# Mutating an antibody Fv against a hemerythrin domain protein

The target is a hemerythrin HHE cation binding domain protein from Chrysiogenaceae.

Target sequence: MALIQELIHDHKELFCLLDEVRQLGVGNETGRQKLMGAKKALLAHLEKEDRHLYPKLEQASRQDPRLGKIYSSFASEMDEISRFAVAFFEHPWEEKNRLDFARDFGKLYATLRQRISREESILYREFEKLST

Starting Fv, numbered sequentially along each chain: VH: DVQLQESGPSLVKPSQTLSLTCSVTGDVNKINLLSWIRKFPGNRLEYMGFVFLGDFTFYNPSLKSRISITRDTSKNQYYLDLNSVTTEDTATYYCANLFRGYWGQGTLVTVSA VL: DIVLTQSPATLSVTPGNSVSLSCRASQSAYRYLHWYQQKSHESPRLLIKYASTLMSGIPSRFSGSGSGTDFTLSINSVETEDFGMYFCQQSVGAPLTFGGGTKLEIK

All structures and changes in binding described here are computed predictions, not measurements.

## 1. Light Y30E

Light Y30E, in CDR-L1, is predicted to bind more weakly than the starting design, which remains the current lead. The tyrosine only grazes target L43 and E47, and the glutamate finds no stable partner. Light Y32 also loses its hydrogen bond to the target E47 backbone. Repulsion from that acidic residue may unsettle the loop.

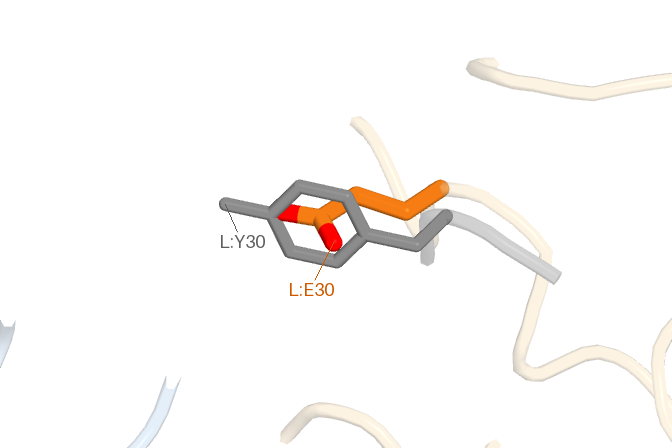
Light Y30E, with the old binder overlaid on the new pose, the old side chain gray and the new orange; target residues, otherwise blue, are too distant to be drawn. Each close-up shows one of several predicted models, with close polar atoms joined by dashes; only those that persist from model to model count as bonds in the text.

## 2. Heavy F50S and light Y32Q

Predicted affinity falls sharply with heavy F50S and light Y32Q. In CDR-H2, heavy F50 rests against target R83, F84 and A87, and the small serine gives up those contacts. In CDR-L1, glutamine still touches target L43 but lacks the tyrosine's hydrogen bonds to the backbone of target L43 and E47. Either loss could be responsible.

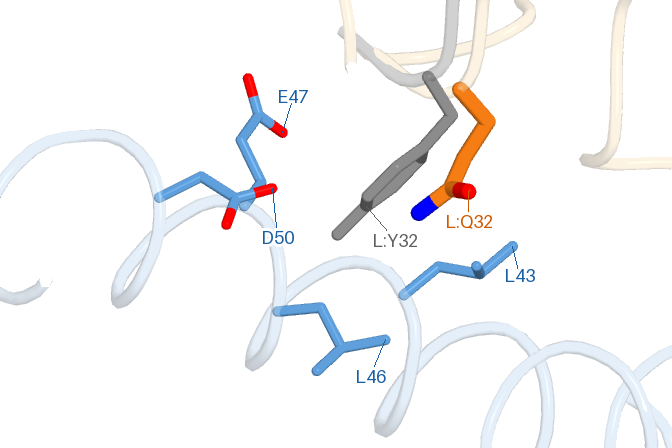
Light Y32Q beside target L43, L46, E47 and D50.

## 3. Heavy N32K

Heavy N32K leaves predicted affinity about the same and is not kept. This CDR-H1 residue retains its backbone hydrogen bond to target E80, but exchanges its side-chain hydrogen bond for contact with target E77. A new salt bridge from heavy R100 to target E80 may help balance the exchange.

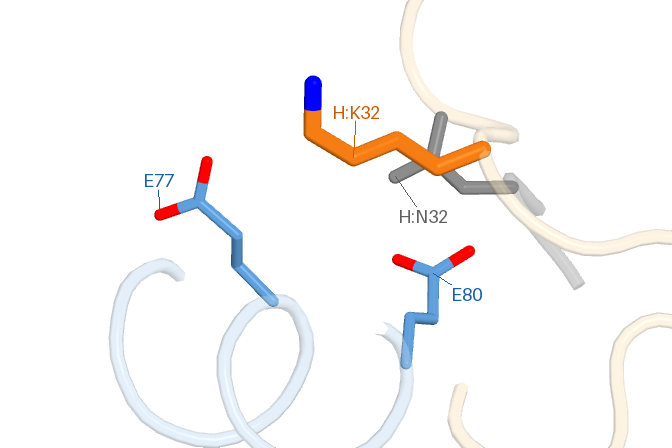
Heavy N32K with target E77 and E80.

## 4. Heavy F99H

The heavy F99H mutant ranks level with the current lead, which stays. Histidine preserves this CDR-H3 position's contact with target D79, adds a hydrogen bond to it and reaches target S76. The added bond may only repay the cost of removing water from polar groups.

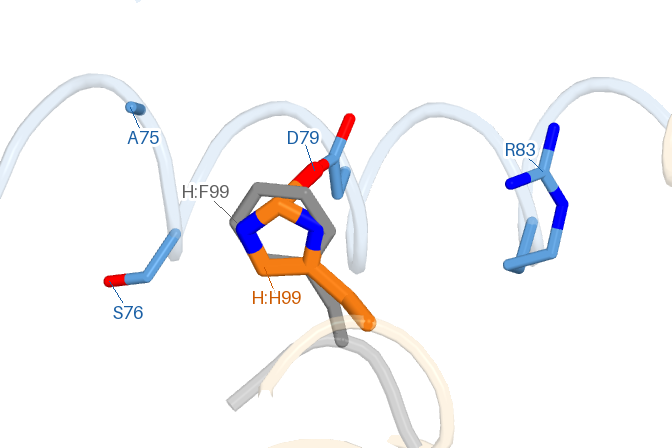
Heavy F99H near target A75, S76, D79 and R83.

## 5. Heavy F52W and D55W

Together, heavy F52W and D55W in CDR-H2 are expected to hurt binding. Heavy W52 keeps target F84 but trades target E80 for T111. Heavy W55 lies against target F84 and K107, without the aspartate's salt bridge to that lysine. Heavy N32 also loses its hold on target E80, suggesting that the added bulk displaces the neighboring loop.

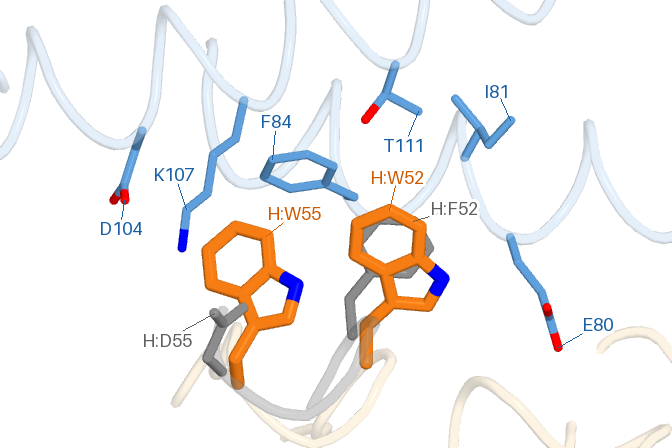
Heavy F52W and D55W among target E80, I81, F84, D104, K107 and T111.

## 6. Light Y32R and V92I

With light Y32R and V92I, predicted affinity rises, and this mutant becomes the current lead. Where tyrosine bonded to the backbone of target L43 and E47, arginine forms salt bridges with target D50 and D79, hydrogen-bonds to S82 and touches L46. In CDR-L3, isoleucine meets target L43 as valine did. A positive charge between acidic side chains is the likelier explanation, although neither mutation is tested alone.

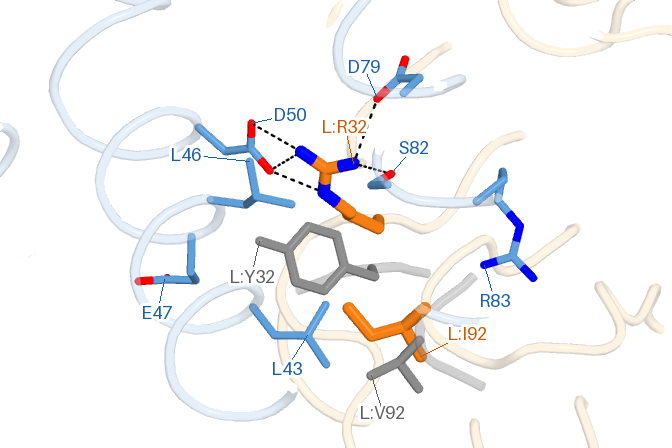
Light Y32R and V92I with target L43, L46, E47, D50, D79, S82 and R83.

## 7. Heavy N97Q and light R31K

Heavy N97Q with light R31K makes little predicted difference, and neither is retained. In CDR-H3, glutamine drops the asparagine's hydrogen bond to target E80, and the backbone bonds from heavy N32 and L33 to that residue also disappear. Heavy R100 gains a salt bridge there, possibly compensating. Light position 31 stays peripheral, just brushing target D50.

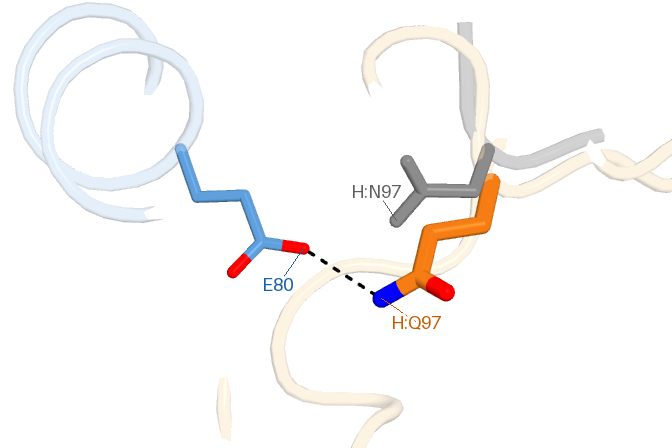
Heavy N97Q beside target E80.

## 8. Heavy F99N and R100I

Predicted binding holds steady with heavy F99N and R100I, so the current lead stands. Asparagine keeps the phenylalanine's contacts with target D79 and E80, loses R83 and hydrogen-bonds to S76. Isoleucine scarcely reaches target S76, where the arginine rested. This part of CDR-H3 appears to need neither a ring nor a positive charge.

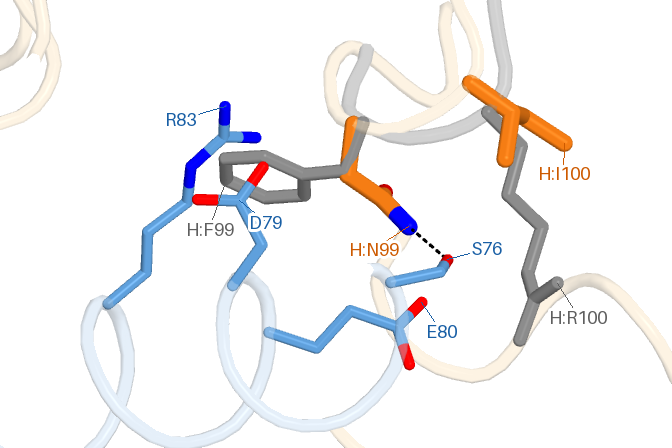
Heavy F99N and R100I near target S76, D79, E80 and R83.

## 9. Heavy L33M and D55N

The mutant carrying heavy L33M and D55N ranks about the same and is set aside. Methionine covers target E80 and R83 as leucine did, though heavy positions 32 and 33 lose their hydrogen bonds to target E80. Heavy N55 replaces the salt bridge to target K107 with a hydrogen bond, which may be an adequate substitute.

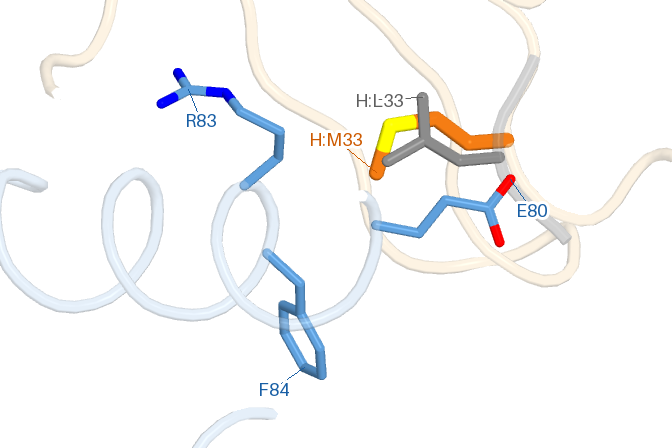
Heavy L33M with target E80, R83 and F84.

## 10. Heavy F56Y and F58P

Combining heavy F56Y and F58P gives a mutant predicted to bind far more weakly. Tyrosine keeps target F84 and D104 but shifts from A87 and F88 to H91 and W93. Proline still touches target A87, while heavy D55 loses its salt bridge to target K107. Proline restricts the backbone and lacks an amide hydrogen, so it may distort CDR-H2, but this pair cannot separate the causes.

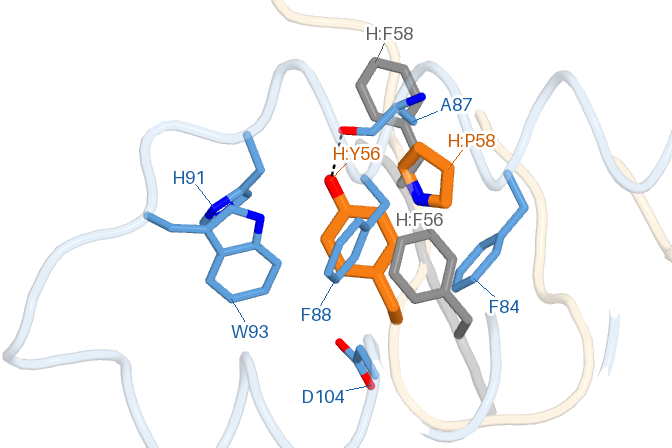
Heavy F56Y and F58P among target F84, A87, F88, H91, W93 and D104.

## 11. Heavy R100L and light G93L

Heavy R100L and light G93L are expected neither to help nor to hurt, and are not kept. Heavy L100 largely withdraws from target S76. In CDR-L3, the glycine's backbone hydrogen bond to target R83 gives way to glancing contacts with target K39, V86 and E90. New contacts from heavy L98 and F99 may offset these losses.

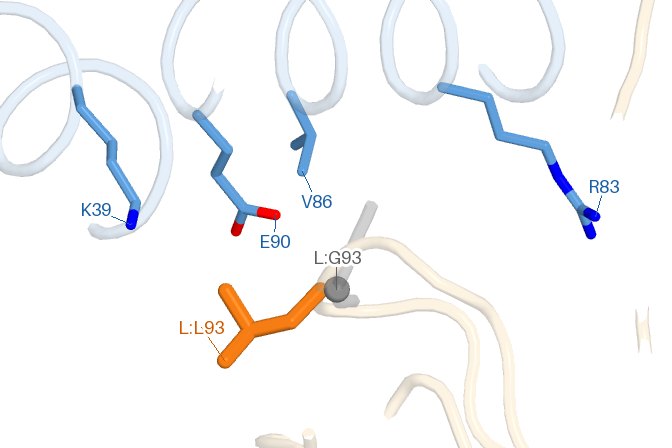
Light G93L near target K39, R83, V86 and E90.

## 12. Heavy G54N and F99L

Heavy G54N with F99L ranks higher and becomes the current lead. Where glycine had no stable contact, heavy N54 lies against target F84 and K107 and makes a backbone hydrogen bond to the lysine, which loses its salt bridge with heavy D55. Heavy L99 keeps target D79 but releases E80 and R83. Heavy F50 gains target F84, and heavy F52 gains target I81 and T111. CDR-H2 seems to seat more closely, through either mutation or both.

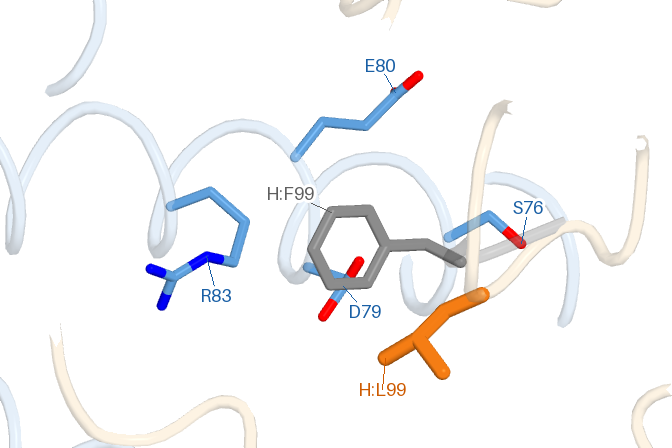
Heavy F99L with target S76, D79, E80 and R83.

## 13. Heavy N32G

Predicted affinity hardly moves with heavy N32G, and the asparagine stays. Glycine loses the side-chain hydrogen bond and packing at target E80 but preserves the backbone bond. As with lysine earlier, the result suggests that this side chain contributes little.

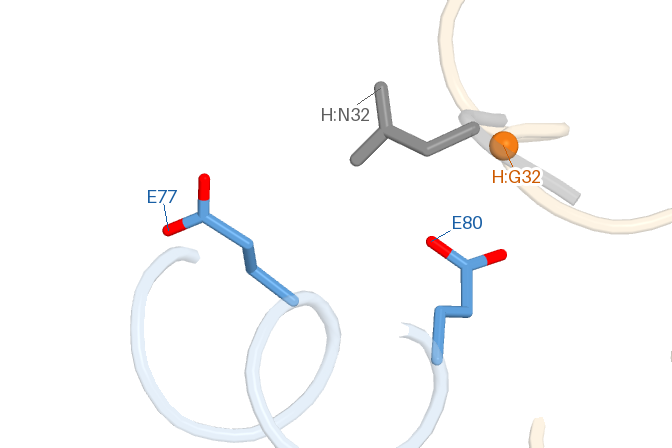
Heavy N32G beside target E77 and E80.

## 14. Light L96F

Light L96F is predicted to bind more tightly and joins the current lead. Both side chains at this CDR-L3 position rest against target R83, so the contacts alone do not explain the gain. The ring may fill the space better or form a cation–π interaction with the arginine.

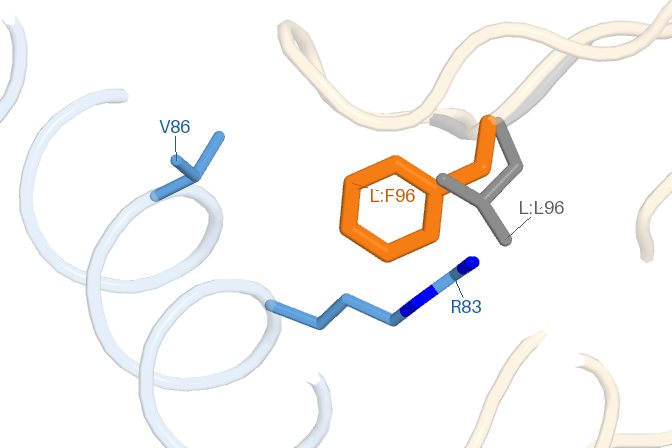
Light L96F with target R83 and V86.

## 15. Heavy N54Q and R100P

Heavy N54Q plus R100P leaves predicted binding essentially unchanged and is not adopted. Glutamine loses the asparagine's contacts with target F84 and K107, while proline only skims target S76. The salt bridge from heavy D55 to target K107 returns, suggesting that the loop has alternative ways to engage this lysine.

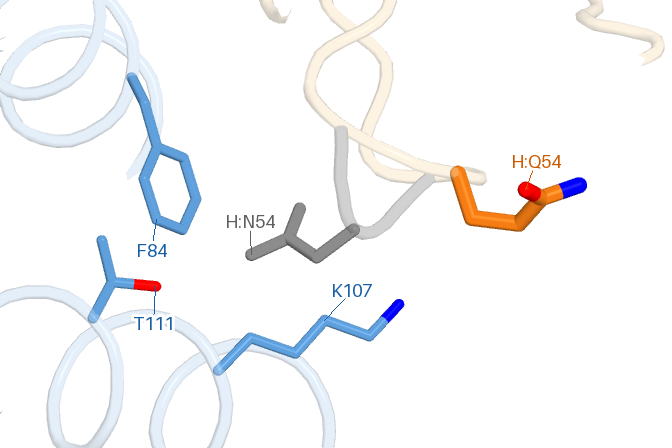
Heavy N54Q near target F84, K107 and T111.

## 16. Heavy F56Y

On its own, heavy F56Y ranks alongside the current lead without replacing it. Tyrosine retains the contacts with target F84, A87, F88 and D104 and adds a hydrogen bond to the target F88 backbone. This tolerance points to heavy F58P as the likelier problem in mutant 10, although the background has since changed.

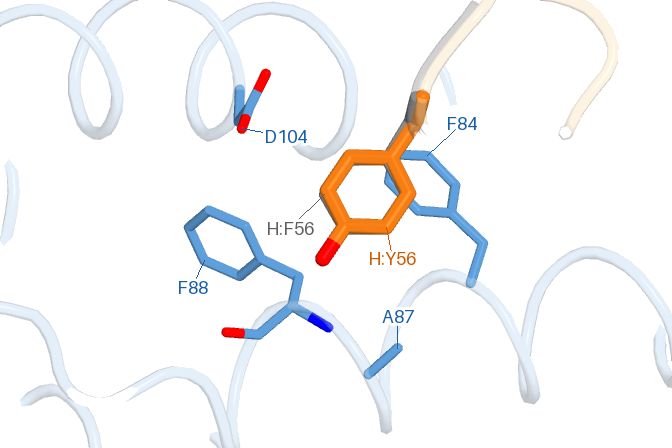
Heavy F56Y with target F84, A87, F88 and D104.

## The final design and what the predictions favor

The best design carries heavy G54N and F99L with light Y32R, V92I and L96F. It ranks far higher than the start, and its interface is predicted with confidence.

Final sequence: VH: DVQLQESGPSLVKPSQTLSLTCSVTGDVNKINLLSWIRKFPGNRLEYMGFVFLNDFTFYNPSLKSRISITRDTSKNQYYLDLNSVTTEDTATYYCANLLRGYWGQGTLVTVSA VL: DIVLTQSPATLSVTPGNSVSLSCRASQSAYRRLHWYQQKSHESPRLLIKYASTLMSGIPSRFSGSGSGTDFTLSINSVETEDFGMYFCQQSIGAPFTFGGGTKLEIK

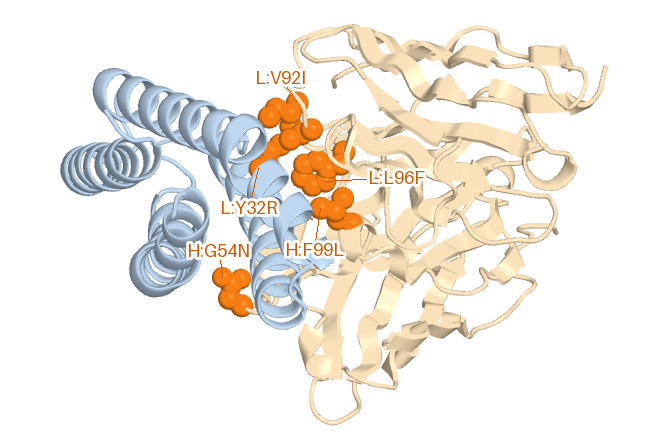
The final complex, with the target pale blue, the binder pale orange and side chains that differ from the start as orange spheres.

The predictions favor aromatic residues at heavy 50, 52, 56 and 58, covering the hydrophobic patch around target F84, A87 and F88, and phenylalanine at light 96 against target R83. They also favor arginine at light 32 near target D50, and asparagine at heavy 54 near target K107, although these gains come paired with light I92 and heavy L99, respectively. Heavy 32, 33 and 97 hydrogen-bond to target E80 but tolerate substitution, as do heavy 99 and 100. An extra hydrogen bond does not reliably raise predicted affinity.

The predictions argue against glutamate at light 30 and, on the evidence of paired mutations, against serine at heavy 50 with glutamine at light 32, tryptophans at heavy 52 and 55, and proline at heavy 58.